# Side-Chain Requirements at a Basic, Loop-Edged Site on a Fungal Decapping Protein

## The chemical problem

The target is mRNA-decapping enzyme subunit 1 from Mucorales, a partner of the enzyme that removes the cap from messenger RNA. The site mixes three kinds of surface: arginines that carry positive charge, a greasy patch between them, and a loop whose exposed backbone offers hydrogen bonds. A binder has to answer all three at once. Structures and outcomes alike come from a computational model that scores predicted interfaces; nothing here is measured.

Target sequence: MDLVARKKLNLEVLKRHDPNISDILDQSAHAVVYKFDTEKTSWEKLGYEGVIFLTQGKNAPYFGLYVLNRLSIENFSLHLTDFEEINLTDEFIIYQTSEGVANALWLYEKKDRERILAKILK

Starting binder sequence: GIEEKKKLLIKLEKELKEKSKEYGKNFQYIPSEQIKRVAESKDSKDEKLDKQIDVVLKFFVIYIELMDMPEEQRKEILQ

The two are predicted to dock like this:
């Protein structure tokens, strides 16, 4: 399947899950979402894994990250207004929620980590 | 309508099942469990069908995006 047809399919599927989504700005084949567990001082999987998209929406908040979750019905959605800081540390894209909780996105593809972070920071 | 959605769901599930043979047991199980969970919800029949179609389409996207990866890496992710 060529890249244009593939993007069109992906966008149509995303719109079914979140009608506010209007465009795909970037993507990565597999991401895992983590939460930092302060008691264990370790990263714990949140139960969201799958293909990740950097999305543009029709209405505010205009930009987000969306994971089509293979583990359960519930997908993962994060708007760029939902966090205070975001950085790439080691292999993790780490962000702080407005409540001060650290979460992380682990992208299987190393080359995608810096590229997607750079687009988020623009 | 509802009958058109039922026909679409049946077609899509068949196509996904054929494609999923490349990815192993865990992936085939996961779509069926999510489809079952939707059926058990309080939603209307029409809403349930939409959500079930959404689940199947989600897995098509997941499969397509993994096809560019080497087989060993795909198996590691989908095991």

On the target, R6, N10, V13, R16 and H17 lie along a helix, L68 to I73 form the loop, and A29, V51, F53 and Y108 fill in around them. The binder is a small helical protein. Its third helix, residues 50 to 68, crosses the middle of the site, while helices 2 and 4 reach the loop and Y108. Each design below carries three mutations and is compared with the baseline, the best design so far. Mutations made together share one outcome, so credit is rarely separable.

## Around R70 and Y108

The first design combines I53→H, F59→Y and E76→Q. In the starting binder, I53 makes slight contact with target R16, F59 lies against R70, and E76 hydrogen-bonds to Y108. The design comes out behind in the prediction, and the baseline stands. Y59 still covers R70 and adds a side-chain hydrogen bond to its backbone, and Q76 keeps its bond to Y108. However, binder Q34 loses its own bond to the R70 backbone, so the tyrosine's gain may come at the glutamine's expense.

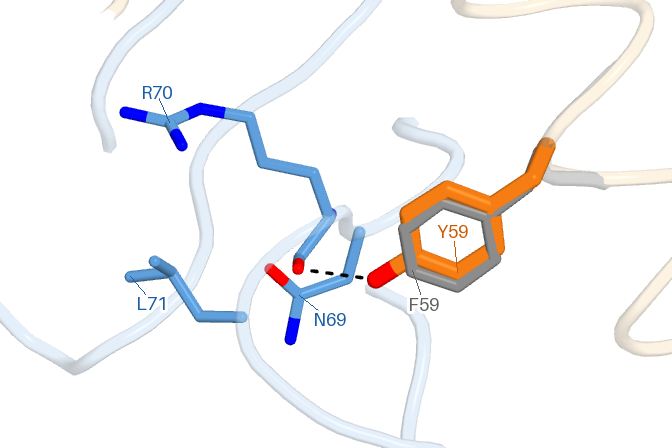
F59→Y beside target N69, R70 and L71, with the old side chain in gray, the new one in orange and the target's residues in blue. Only one of the repeated predictions is pictured each time, with dashes for its possible hydrogen bonds; the description keeps to bonds found in a majority of the models.

The next design carries K19→F, P70→K and Q73→E. K19 and P70 touch nothing on the target, while Q73 sits against Y108. The calculation rates the set as neutral, and the baseline is kept. E73 still rests on Y108, and the other two positions remain out of contact. Y108 probably accepts either side chain because both can lie along its ring.

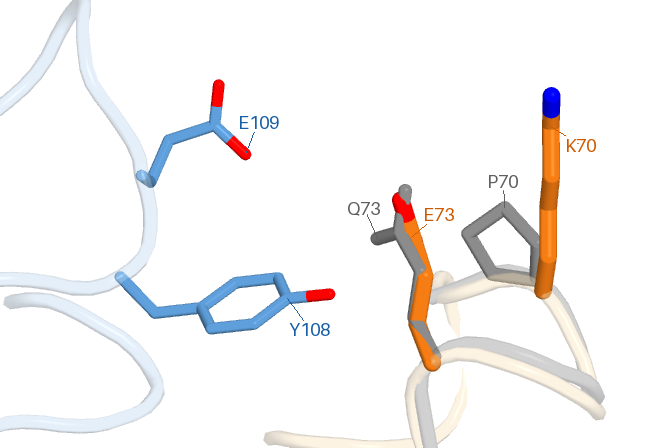
Q73→E and P70→K, with target Y108 and E109.

## The central helix, from H17 to R6

K58→L, E65→M and I77→D come together in the following design. K58 is the busiest residue on the binder: it lies along H17, L68 and N69, and its side chain hydrogen-bonds to N75 and to the backbone of N69, S72 and I73. E65 forms a salt bridge with R6 and hydrogen bonds to N10 and Q27, and I77 covers H30 and Y108. The mutations are strongly disfavored by the calculation, and the baseline is unchanged. The model no longer places the complex with confidence, so no new contacts can be read. A likely factor is that leucine and methionine cannot replace the charge and hydrogen bonds of the residues they displace.

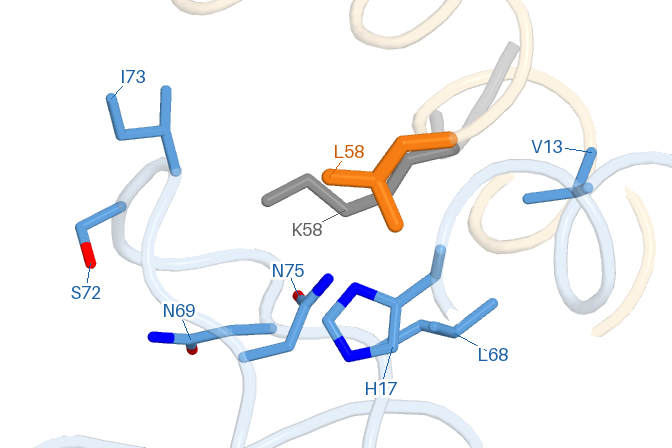
K58→L among target V13, H17, L68, N69, S72, I73 and N75.

Another design joins Q34→F, D54→T and F59→H. Q34 bonds to the R70 backbone and lies against S72 and I73; D54 pairs its charge with R16 and touches H17; F59 covers R70. Binding is predicted to be impaired, and the baseline remains. F34 loses the target altogether, T54 keeps H17 but not R16, and H59 stays on R70. The loss of Q34's polar contact with the loop is a plausible contributor, though the three changes cannot be separated.

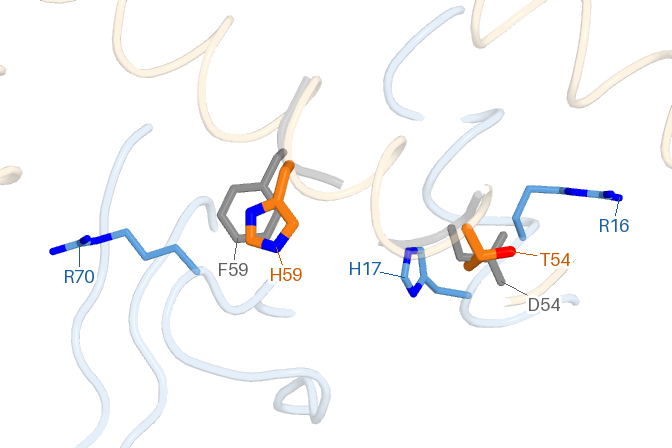
D54→T and F59→H, with target R16, H17 and R70.

D54→F, F59→Y and Q73→I form the next set, replacing the acid at R16, the phenylalanine on R70 and the glutamine on Y108. The modelled interface deteriorates, and the baseline carries on. F54 spreads over V13, R16 and H17, Y59 again bonds to the R70 backbone, and I73 stays on Y108. As in the first design with Y59, Q34's bond to that backbone disappears. F54 also gives up the charge pairing with R16, which may cost more than its added surface returns.

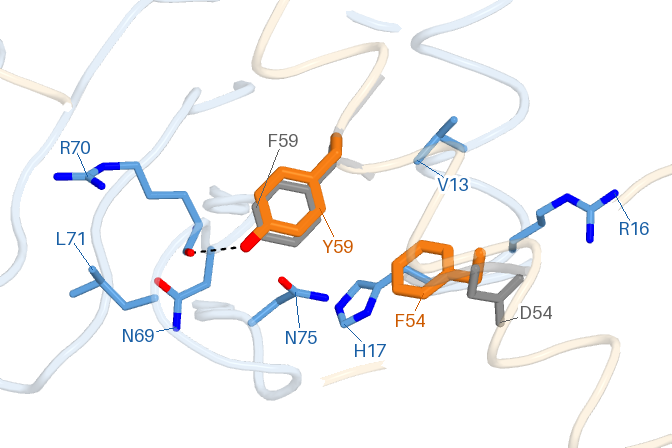
D54→F and F59→Y near target V13, R16, H17, N69, R70, L71 and N75.

V61→M, E65→R and L66→F are tried together next. V61 fills the greasy patch made by N10, V13, F53 and L68, E65 pairs with R6, and L66 only grazes A29. The prediction is heavily deleterious, and the baseline holds. Again the complex is not placed with confidence, so the new contacts are unknown. The simplest inference is charge: R65 would put a positive group where the target already has R6.

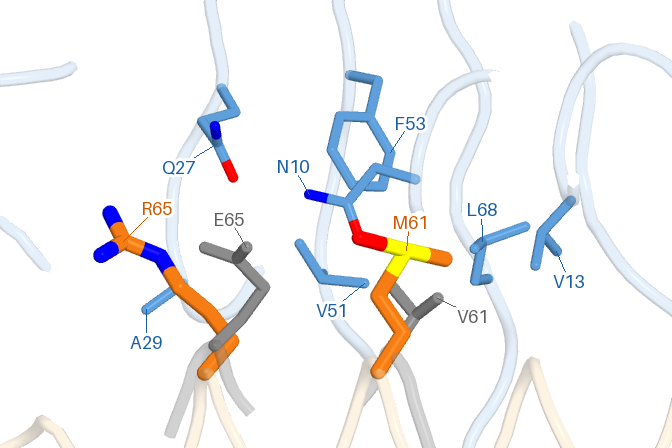
V61→M and E65→R, with target N10, V13, Q27, A29, V51, F53 and L68.

The following design has K58→E, I64→M and I77→V. Here K58 is the loop-binding lysine, I64 leans on R6, and I77 covers H30 and Y108 while its backbone bonds to R70. The design falls far behind in the prediction, leaving the baseline in place. M64 reaches M1 as well as R6, and V77 keeps all of I77's contacts. E58 bonds to H17 and N75 but loses every bond to the loop backbone, the clearest likely reason for the drop.

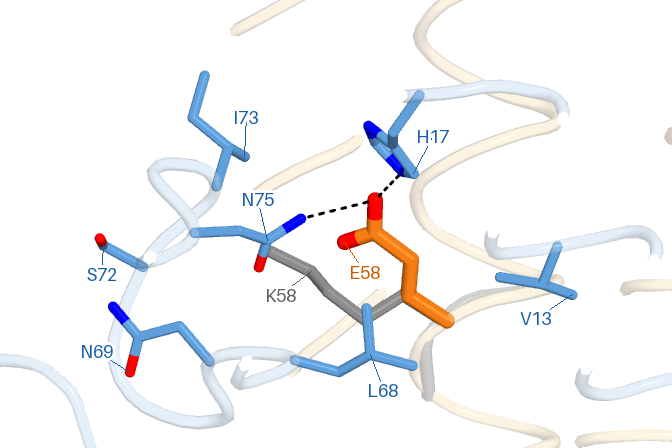
K58→E among target V13, H17, L68, N69, S72, I73 and N75.

## The R6 edge and the R16 corner

Y23→L, I30→N and E65→D make up the next design. Y23 is away from the target, I30 only brushes R70, and E65 holds R6, N10, Q27 and V51. This set is predicted to improve binding, and it becomes the new baseline. N30 now rests against R70. D65 keeps the salt bridge with R6 and touches A29 and V51, but gives up the hydrogen bonds to N10 and Q27. The shorter acid evidently still suits R6 in the model, though the gain belongs to the set rather than to any one mutation.

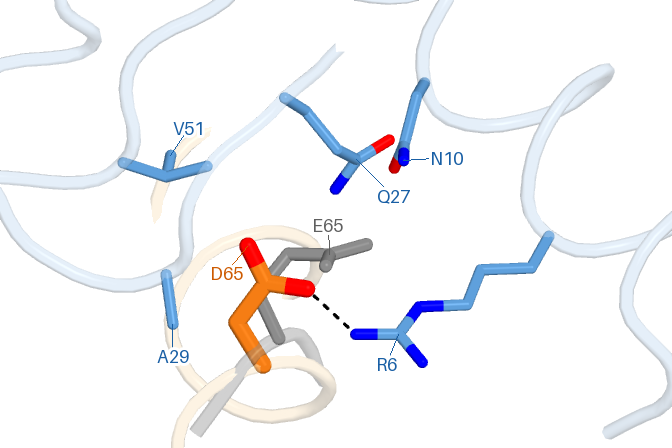
E65→D beside target R6, N10, Q27, A29 and V51.

On this baseline, D54→L, I64→V and D68→Q are combined. D54 pairs with R16 and touches H17, I64 lies on M1 and R6, and D68 forms a second salt bridge with R6. The outcome is about even, so the baseline is retained. L54 still covers R16 and H17, V64 keeps both of its contacts, and Q68 only grazes R6. D65 continues to pair with R6, which may cushion the loss of charge at position 68.

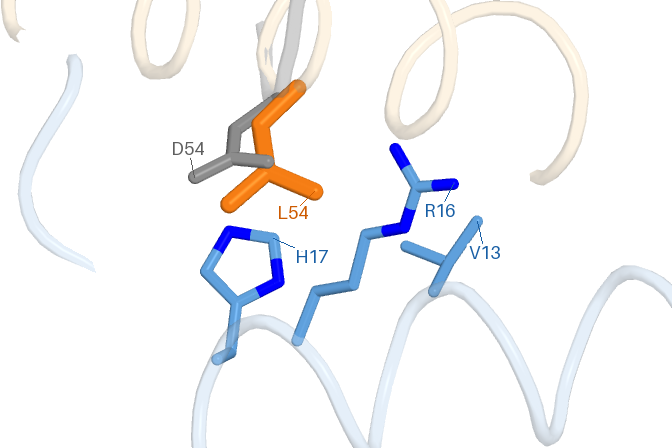
D54→L, with target V13, R16 and H17.

Q34→L, D68→E and Q73→I follow. Q34 bonds to the R70 backbone and rests on S72 and I73, D68 pairs with R6, and Q73 sits on Y108. The calculation strongly disfavors the set, and the baseline does not change. E68 keeps the salt bridge and I73 keeps Y108, but L34 retains only S72. Leucine cannot form the hydrogen bond that glutamine gives to the loop, which probably accounts for part of the loss.

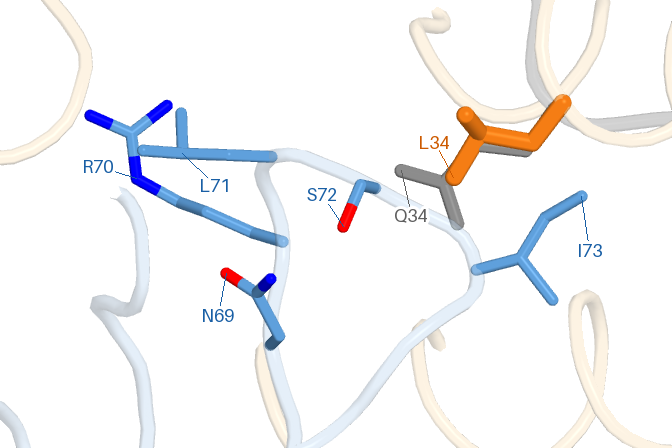
Q34→L near target N69, R70, L71, S72 and I73.

The next design brings together K6→I, D54→T and D65→N. K6 has no target contact, while D54 and D65 pair with R16 and R6. Predicted binding is much weaker, and the baseline stays. T54 hydrogen-bonds to R16 and still touches H17; N65 bonds to Q27 and rests on V51, without the salt bridge to R6. Q34 also loses its bond to the R70 backbone. Losing two negative charges opposite two arginines could explain the result, but K6→I may matter as well.

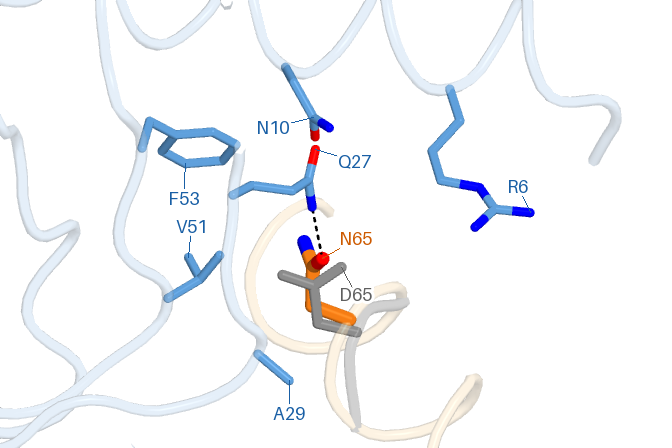
D65→N among target R6, N10, Q27, A29, V51 and F53.

## From the R70 side to the greasy patch

N26→Q, D50→E and I62→L are grouped in another design. N26 and D50 make only slight contact, with R70 and R16 respectively, and I62 lies against R70. The design comes out behind in the prediction, so the baseline is kept. Yet E50 gains a salt bridge with R16, and L62 reaches G50 and V51 as well as R70. These contacts do not explain the worse result.

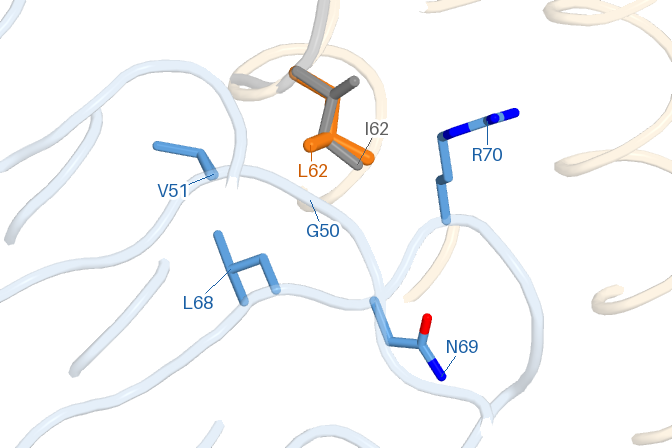
I62→L, with target G50, V51, L68, N69 and R70.

V61→A, D65→N and E76→N arrive together. V61 fills the space between N10, V13 and L68, D65 pairs with R6, and E76 bonds to Y108. The modelled interface deteriorates sharply, and the baseline is untouched. N76 holds on to Y108, and N65 trades the salt bridge for hydrogen bonds to N10 and Q27. A61 touches only V13; alanine is probably too small to fill the greasy patch.

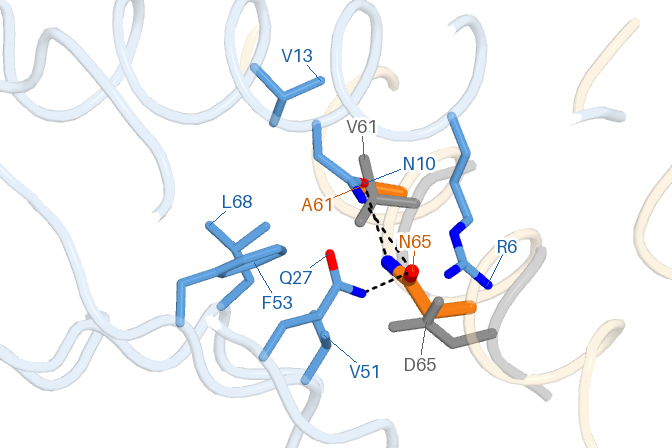
D65→N and V61→A near target R6, N10, V13, Q27, V51, F53 and L68.

L57→E, F59→E and Q73→M form the following set. L57 covers V13 and R16, F59 covers R70, and Q73 sits on Y108. The prediction is severely deleterious, and the baseline remains. E57 gains a salt bridge with R16, and M73 touches both Y108 and E109, but E59 loses the target entirely. Replacing two hydrophobic side chains with charged ones likely costs more than one new salt bridge repays.

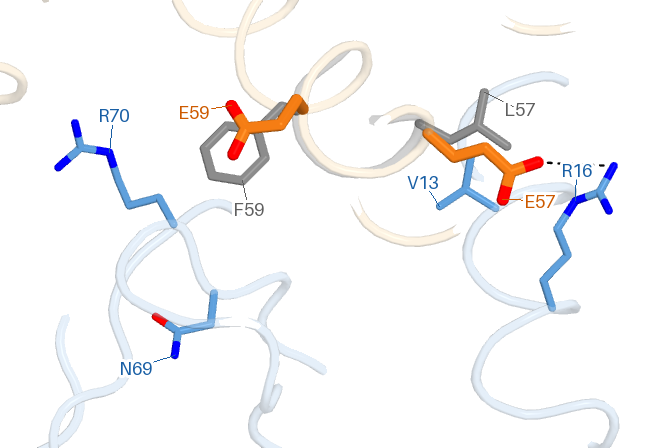
L57→E and F59→E, with target V13, R16, N69 and R70.

R37→Q, I62→V and D68→N are next. R37 brushes I73, I62 lies on R70, and D68 pairs with R6. Binding is predicted to be badly impaired, and the baseline is not replaced. Q37 settles more firmly on I73, but V62 leaves R70 for slight contact with V51 and L68, and N68 only grazes R6. The smaller valine and the missing charge are both plausible causes.

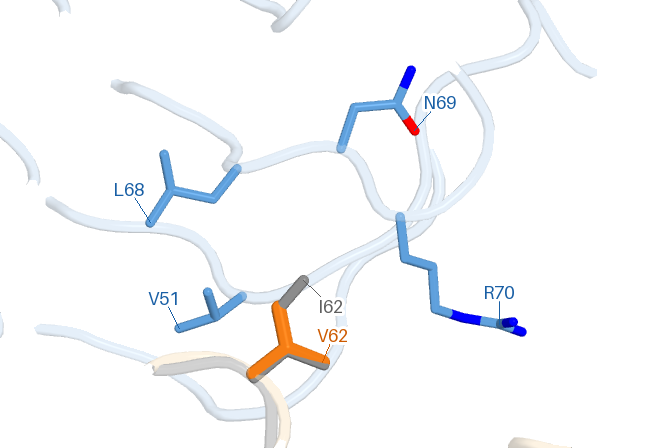
I62→V beside target V51, L68, N69 and R70.

## The arginine contacts, the loop and the outer surface

The next design pairs D54→T and D65→N, seen together earlier, with E72→R. D54 and D65 again start from their salt bridges with R16 and R6, while E72 is out of contact. This time the set is favored by the calculation and becomes the new baseline. T54 hydrogen-bonds to R16 and rests on H17; N65 bonds to Q27 and lies against A29 and V51; R72 touches nothing. The earlier design with the same pair differed only in having K6→I instead of E72→R, so the opposite outcomes must turn on those two positions, which the contacts do not explain.

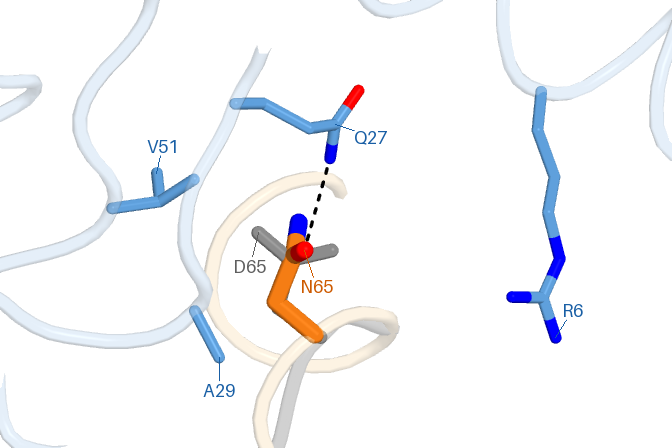
D65→N, with target R6, Q27, A29 and V51.

Q34→F, E40→K and Q73→E are then combined. Q34 now bonds to the backbone of both R70 and S72 and rests on S72 and I73; E40 is out of contact, and Q73 sits on Y108. The design lands far behind in the prediction, and the baseline holds. F34 keeps only I73, K40 touches nothing, and E73 stays on Y108 but comes close to the like charge of E109. The loss of glutamine's hydrogen bonds to the loop is the likeliest single cause.

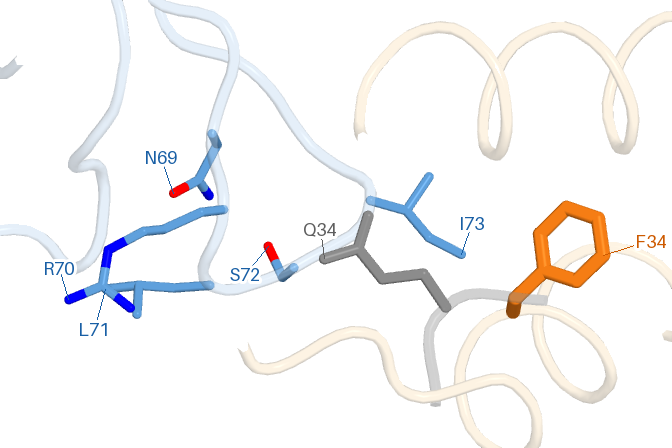
Q34→F near target N69, R70, L71, S72 and I73.

E18→K, S32→G and P70→K make up another design, and none of the three original residues touches the target. The set is nonetheless predicted to be strongly deleterious, and the baseline stays. The new residues make no contact either, but N30 leaves R70, N65 leaves A29 and Q73 leaves Y108. Glycine tends to loosen a helix, so S32→G may disturb helix 2 from within, although the contacts cannot prove it.

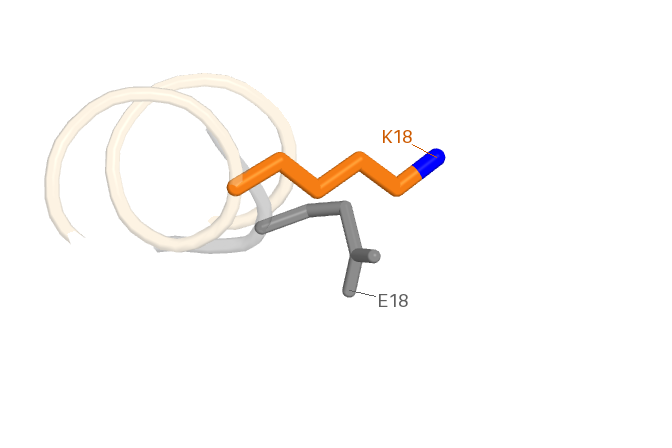
E18→K, with no target residue close enough to be drawn.

## The selected design

The best design overall is the one that introduced D54→T, D65→N and E72→R on top of Y23→L, I30→N and E65→D. It is predicted to bind far better than the starting binder, from which it differs at positions 23, 30, 54, 65 and 72.

Selected binder sequence: GIEEKKKLLIKLEKELKEKSKELGKNFQYNPSEQIKRVAESKDSKDEKLDKQITVVLKFFVIYINLMDMPERQRKEILQ

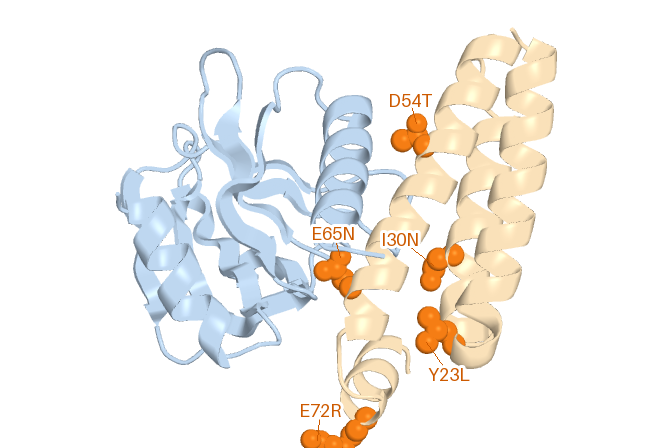
The whole complex, with the target in pale blue, the binder in pale orange and the side chains that differ from the start as orange spheres.

## What this target wants from a binder

The predictions favor a central helix that is greasy in the middle and polar at its edges. Position 61 should hold a side chain of valine's size against N10, V13 and L68: both alanine and methionine appear only in designs that fall far behind. Leucine at 57, phenylalanine at 59 and isoleucine at 62 look worth keeping over V13, R16 and R70, since every set that alters them scores worse, though always in company.

The loop wants side chains that hydrogen-bond to its backbone. Lysine at 58 and glutamine at 34 do this, and no set that replaces either one improves the prediction. Hydrophobic substitutes at 34 are the ones to avoid most clearly.

The arginines are more flexible than their charge suggests. At 54, threonine appears in the selected design and leucine in a neutral one, so an acid facing R16 is not essential. At 65, aspartate and asparagine each occur in an improved set, but asparagine also occurs in poor ones, so its value depends on its companions. Arginine or methionine there is best avoided. An acid at 68 is the safer choice opposite R6, although glutamine is tolerated in one set.

At Y108, glutamine at 73 and glutamate at 76 remain the predicted preference, with the evidence at 73 mixed. Finally, residues that never touch the target still matter: changes at 6, 18, 32 and 72 accompany large shifts that contacts alone do not explain, so the binder's outer surface and helix stability deserve the same care as its interface.